The binder covered a patch of short helices, strands and loops on a PemK/MazF family toxin, part of a type II toxin-antitoxin system from Enterobacterales. Prolines and other nonpolar side chains lay there among charged groups and exposed backbone.

Target sequence: MTASANQDTSFTPFFPLATPGSIVWTAFHQLAGVPSKYRPALVIANDPESHAVILAYGTSSTKKVFPGEFIIPKSDPDWAMTGLEVDTKFDLGNTVQLHYTSQWFARAPAPKTKIPQPTNPVMGNLTPQAYKDVAVASTQIKK

Starting minibinder, 64 residues: MESELPNYSDEELEKMRKIYKEIYKDLKKELKKHPDFSENSPEKQKIREKYRTLGYEKVAKIQQ

Predicted starting complex, target first:
């Protein structure tokens, strides 16, 4: 089991593997003695062989939008489908591949206080308007 | 990393919006059938997860 050889017994894999367009609850760093800080991330691809996702981290720093970036604003008509709490910017030019396990992911937070946590890291999905904005931002990434 | 995000036409994006709108409506209707469960109960969260999954499955079929 090649995927099992990469499954540390101290980390729990999540299933099903998140798909492109999903918004997932993802740790930025694992620091000794410091609780992991989680944030939304956009899945842009996955790799079933390695049980991994390729993603762009979200940030609430939305004052400036550089080439390859886009914002999902709270004014989005389909905001409820995103799982987001604040205007969130994603940078399609700055992506990472992470194993889809408890090493880097956690169950998504409840959308309202005192609602039970979802059973997996997926908190939401891109909206129709966000798909349009992603298409534009993708054309702005230079090789 | 190459993106695998679907490339939706305007018509497909409108279909996606209609799917999500119908899912939300059906979810609200289903939750109202269970006034005996609190809003933060595991039972209602399971219902929310069911409808979220159903929405994603329907959206996945837009380009089939």
């Amino acid at each position: 089991m090649t995927a099992s050889a990469n499954q540390d017994t101290s980390f729990t894999p999540f299933f099903p593997l998140a798909t492109p367009g999903s918004i997932v609850w993802t740790a930025f760093h694992q620091l000794a003695g410091v609780p992991s800080k989680y944030r939304p991330a956009l899945v842009i691809a996955n790799d079933p062989e390695s049980h991994a996702v390729i993603l762009a981290y979200g940030t609430s720093s939305t004052k400036k939008v550089f080439p390859g970036e886009f914002i999902i604003p709270k004014s989005d008509p389909d905001w409820a489908m995103t799982g987001l709490e604040v205007d969130t910017k994603f940078d399609l030019g700055n992506t990472v591949q992470l194993h889809y396990t408890s090493q880097w992911f956690a169950r998504a937070p409840a959308p309202k206080t005192k609602i039970p946590q979802p059973t997996n890291p997926v908190m939401g999905n891109l909206t129709p308007q966000a798909y349009k904005d992603v298409a534009v931002a993708s054309t702005q990434i230079k090789k | 990393m190459e993106s695998e995000l679907p490339n939706y036409s305007d018509e497909e994006l409108e279909k996606m919006r209609k799917i999500y709108k119908e899912i939300y409506k059906d979810l609200k209707k289903e939750l109202k059938k269970h006034p005996d469960f609190s809003e933060n109960s595991p039972e209602k969260q399971k219902i929310r997860e069911k409808y979220r999954t159903l929405g994603y499955e329907k959206v996945a079929k837009i380009q089939q």

All structures and binding effects described here were computed, not measured, and may be mistaken.

## Candidate 1: E49H

In the binder's second helix, E49 rested against target P118 and hydrogen-bonded to target T119. If tested, E49H should come out ahead of the starting design. Histidine only grazed P118, but binder R52 gained contact with target M81, so the benefit may have been indirect. This became the running best.

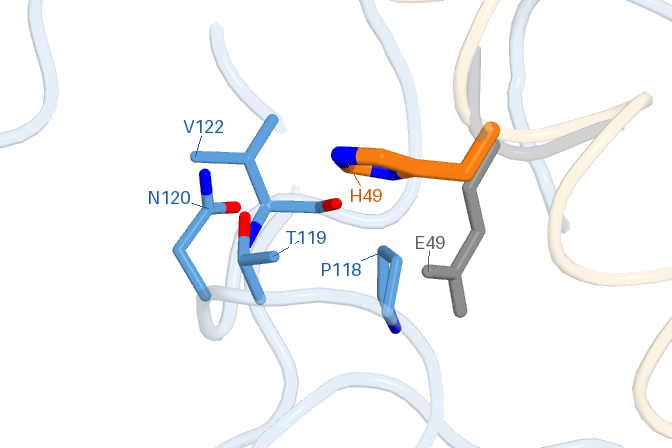
E49H, with the old binder laid onto the new pose, the old side chain gray, the new orange, and target P118, T119, N120 and V122 blue. Only one of the repeated predictions is pictured each time, with dashes for its possible hydrogen bonds; some don't hold up in repeat predictions, and the text doesn't count them.

## Candidate 2: L13I

L13, in the binder's first helix, touched target P128, Y131 and K132. Introducing L13I decreased predicted affinity. Isoleucine lost Y131, perhaps because it branches closer to the backbone than leucine does.

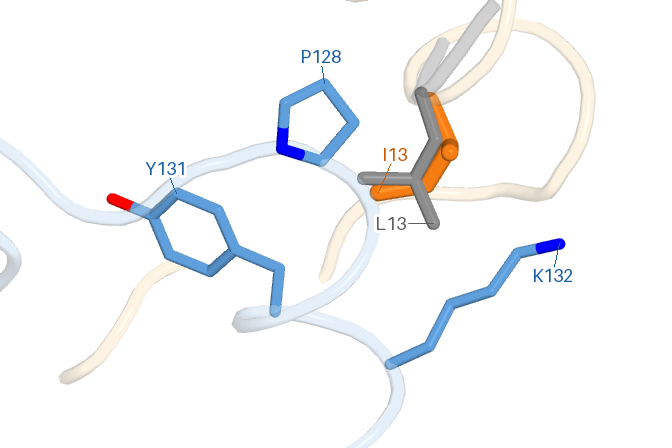
L13I beside target P128, Y131 and K132.

## Candidate 3: E4Y

In the binder's opening loop, E4 lay against target P20 and A45 and hydrogen-bonded to the backbones of target I44 and N46. Variant E4Y was modelled as a compromised binder. Tyrosine kept only A45, suggesting that its ring unsettled the loop's pairing with the target strand.

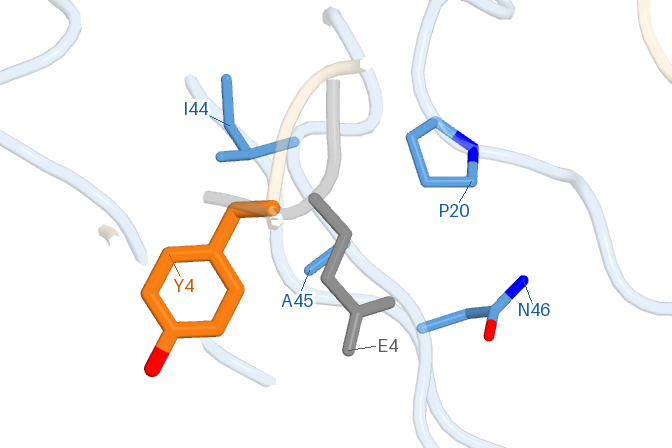
E4Y beside target P20, I44, A45 and N46.

## Candidate 4: G55I

Binder G55, in the second helix, brushed target M81. The predicted effect of G55I was detrimental. Isoleucine settled against M81 while binder R52 lost that contact, possibly crowded out.

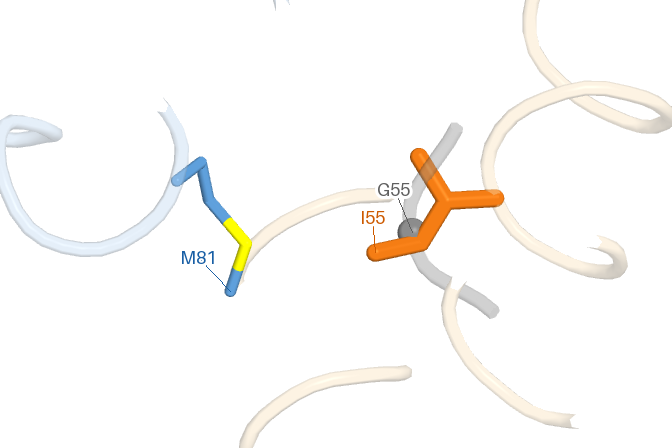
G55I beside target M81.

## Candidate 5: Y20F and A60V

Binder Y20, in the first helix, touched target D78, M81 and P128; binder A60, in the second, had no lasting contact. If tested, Y20F with A60V should finish ahead of the running best. Phenylalanine kept those partners and added target N125, while valine stayed off the interface. The hydroxyl seemed dispensable, though neither replacement could be credited alone. Both were carried forward.

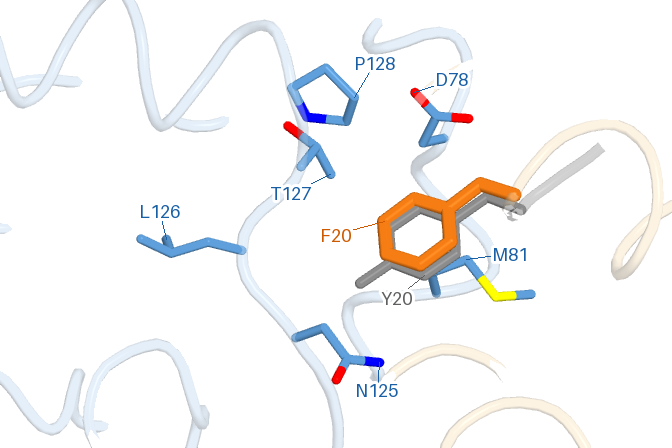
Y20F among target D78, M81, N125 and P128.

## Candidate 6: E4L and Y56G

Binder E4 paired with the backbone of target I44, and Y56, in the binder's second helix, hydrogen-bonded to target T19. Introducing E4L and Y56G sharply decreased computed affinity. Both new residues merely skimmed the target, and either lost hydrogen bond could have contributed.

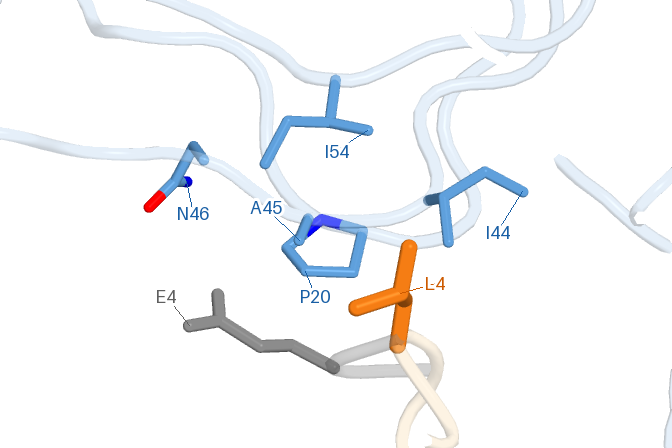
E4L near target P20, I44 and A45.

## Candidate 7: R17L

R17, in the binder's first helix, formed a salt bridge with target D78 and leaned on target P128. Variant R17L was predicted to be a severely compromised binder. The leucine could not be placed reliably, but losing the charge pair was a plausible cause.

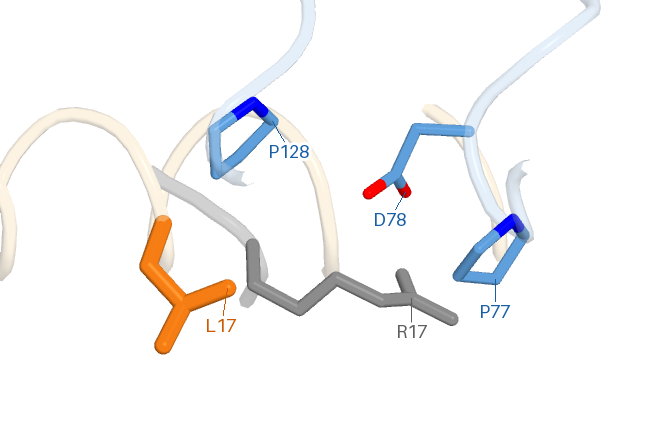
R17L with target P77, D78 and P128.

## Candidate 8: Y8F and F20L

Binder loop residue Y8 touched target Y131, while binder F20 met target D78, M81, N125 and P128. The modelled effect of Y8F with F20L was strongly detrimental. F8 retained Y131, but L20 lost N125, and binder I23, H49 and R52 also shed contacts. Despite new hydrogen bonds from binder Y24, leucine may have filled the ring's space poorly.

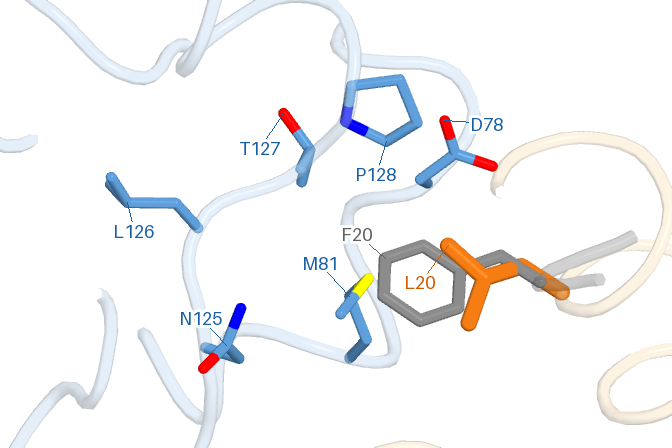
F20L among target D78, M81, N125 and P128.

## Candidate 9: E4A and Y8L

Binder E4 engaged target I44 and A45, and binder Y8 met target Y131. If tested, E4A with Y8L should fall far behind the running best. Leucine still reached Y131, but alanine lost the backbone pairing, and binder R17 lost its salt bridge and approached the like-charged target K132. Either disruption could have mattered.

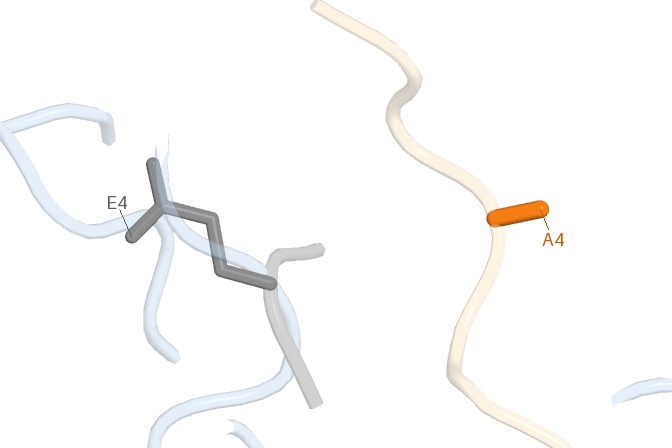
E4A, with the old binder laid onto the new pose and no target residue close enough to draw.

## Candidate 10: K15E and G55A

Neither K15, in the binder's first helix, nor G55, in its second, held a steady target contact. Introducing K15E and G55A increased predicted affinity. Glutamate stayed off the interface, alanine lightly touched target M81 and N125, and binder Y24 gained contact with M81. Alanine may have steadied the helix without isoleucine's bulk, although its contribution was not isolated. Both replacements joined the running best.

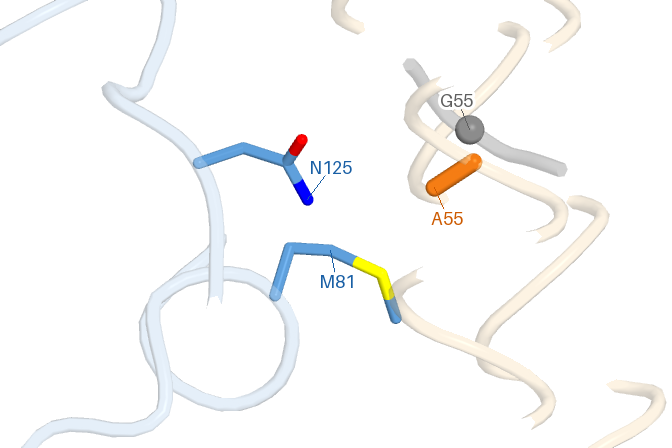
G55A beside target M81 and N125.

## Candidate 11: E4I and F37Y

Binder E4 ran along target I44, A45 and N46, whereas binder loop residue F37 had no regular partner. The variant with E4I and F37Y was modelled as a weaker binder. Tyrosine found no partner either, and isoleucine kept only A45, again suggesting a cost to losing the strand's hydrogen bonds.

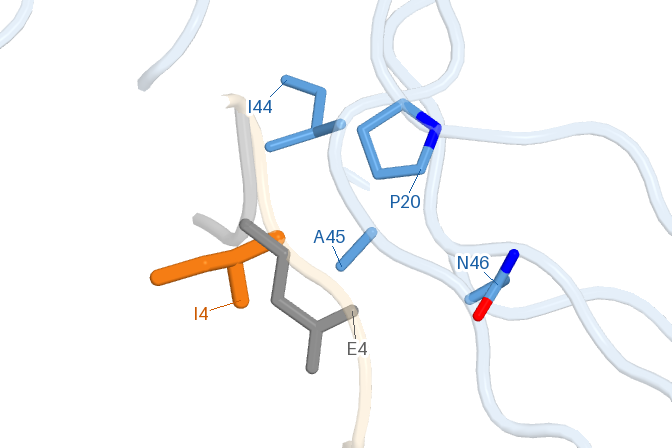
E4I beside target P20, I44, A45 and N46.

## Candidate 12: I23A

I23, in the binder's first helix, lay against target M81. The computed effect of I23A was unfavorable. Alanine still touched the methionine but probably buried less of its nonpolar surface.

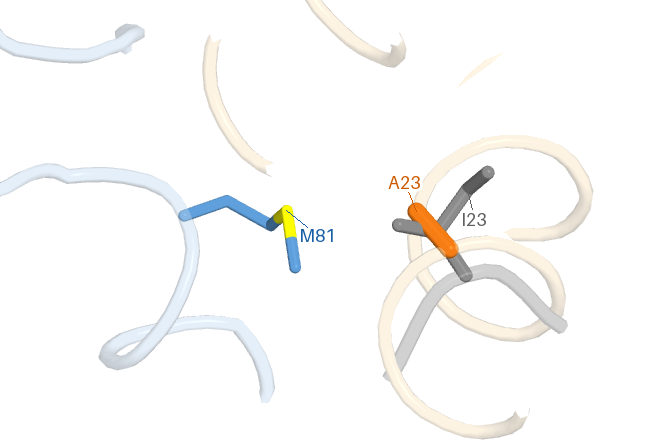
I23A beside target M81.

## Candidate 13: L27F and P42V

Binder L27, in the first helix, grazed target A80; binder P42, in the second, rested on target P111. If tested, L27F with P42V should trail the running best by a wide margin. Phenylalanine made no lasting contact, valine met target I115 instead, and binder H49 lost a hydrogen bond to the backbone of target V122. The second helix may have shifted.

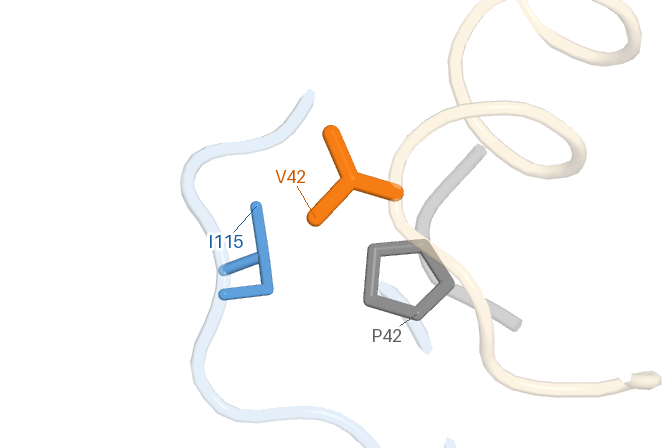
P42V near target I115, with the old binder laid onto the new pose.

## Candidate 14: E2I and S3N

In the binder's opening loop, E2 and S3 brushed target A45 and I44, respectively. Introducing E2I and S3N left predicted affinity about unchanged. Isoleucine made only glancing contacts, and asparagine hydrogen-bonded to target S138, perhaps worth little at an exposed chain end.

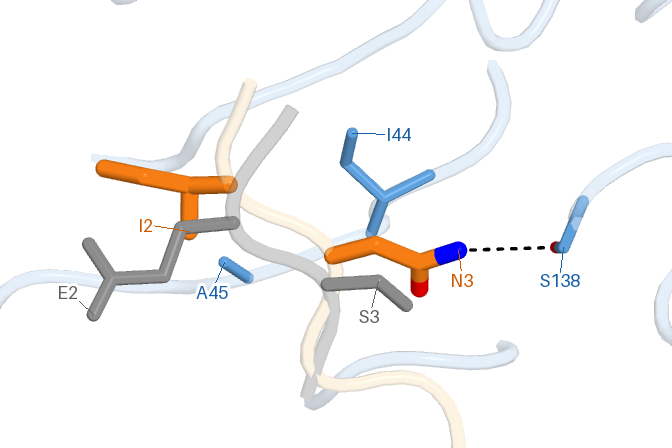
E2I and S3N near target I44, A45 and S138.

## Candidate 15: E43I and R52V

In the binder's second helix, E43 had no steady partner, while R52 touched target A80, M81 and G83 and hydrogen-bonded to the backbones of target A80 and M123. The variant with E43I and R52V was predicted to be compromised. Isoleucine grazed target I115. Valine met target M81 and G124 and kept a main-chain bond to target N125, but lacked arginine's other hydrogen bonds, a likely cost.

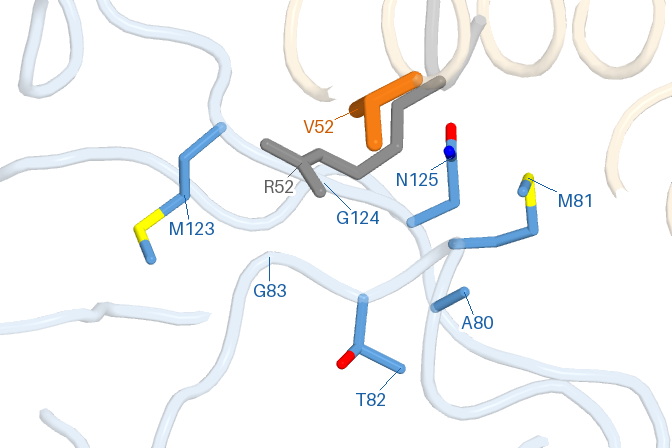
R52V among target A80, M81, G83, M123, G124 and N125.

## Candidate 16: P42K and E43D

Binder P42 touched target P111, while binder E43 lay off the interface. The expected effect of P42K with E43D was detrimental. Neither new residue engaged the target, so the lost nonpolar contact between prolines may have mattered.

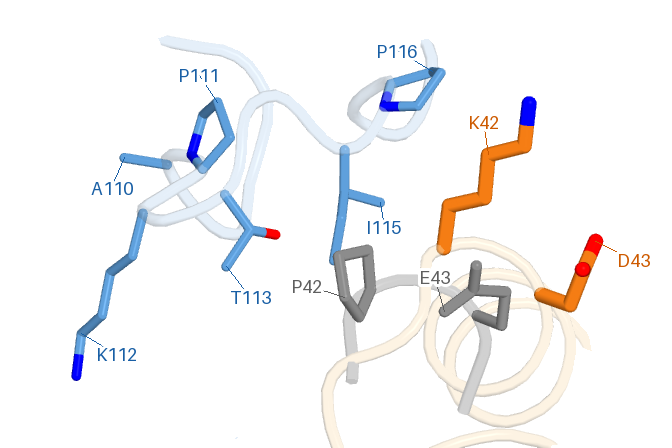
P42K and E43D near target P111, K112 and I115.

## Candidate 17: E2I

Binder E2 only skimmed target A45. If tested alone, E2I should come out roughly level with the running best. Isoleucine brushed target I44, A45 and I54, apparently too lightly to matter.

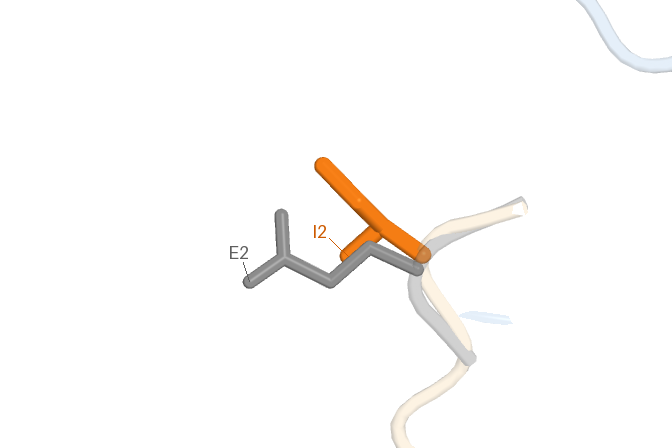
E2I, with no target residue close enough to draw.

## Candidate 18: L13F and P42E

Binder L13 sat against target P128, Y131 and K132, and binder P42 against target P111. Introducing L13F and P42E greatly decreased predicted affinity. Phenylalanine kept leucine's partners, while glutamate left P111 and scarcely reached target K114. The contacts did not fully explain so large a drop.

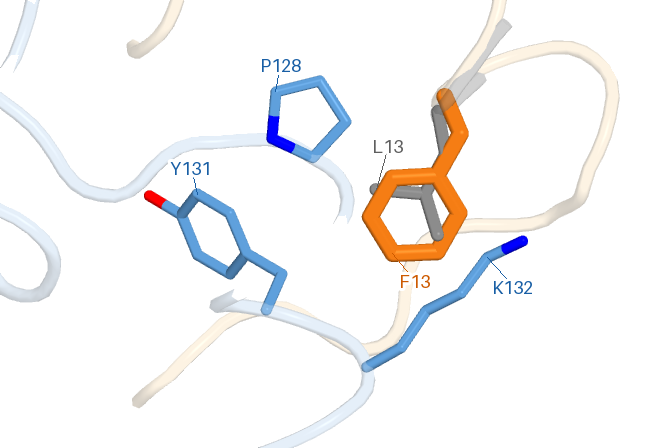
L13F beside target P128, Y131 and K132.

## The resulting design

The overall best carried E49H, Y20F, A60V, K15E and G55A. It was predicted to bind far better than the starting design, with a confidently modelled interface.

Final sequence: MESELPNYSDEELEEMRKIFKEIYKDLKKELKKHPDFSENSPEKQKIRHKYRTLAYEKVVKIQQ

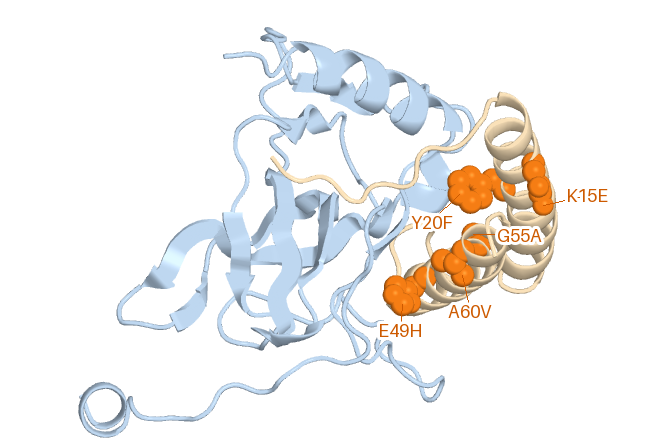
The final complex, with the target pale blue, the binder pale orange and the replaced side chains as orange spheres.

Along the binder's first helix, the predictions favored leucine at 13 against target P128 and Y131, arginine at 17 opposite target D78, and nonpolar bulk around target M81, supplied by phenylalanine at 20 and isoleucine at 23. In the opening loop they favored glutamate at 4, where every replacement lost the backbone pairing with target I44.

Along the second helix they favored histidine at 49 near target P118 and a small residue at 55. Less certainly, since the evidence came from paired replacements, they favored proline at 42 against target P111, arginine at 52 bonding to the target's backbone, and tyrosine at 56 reaching target T19. They argued against removing the salt bridge, placing isoleucine at 13 or 55, shrinking the side chains around target M81, or trading hydrogen-bonding residues at 4 and 52 for nonpolar ones.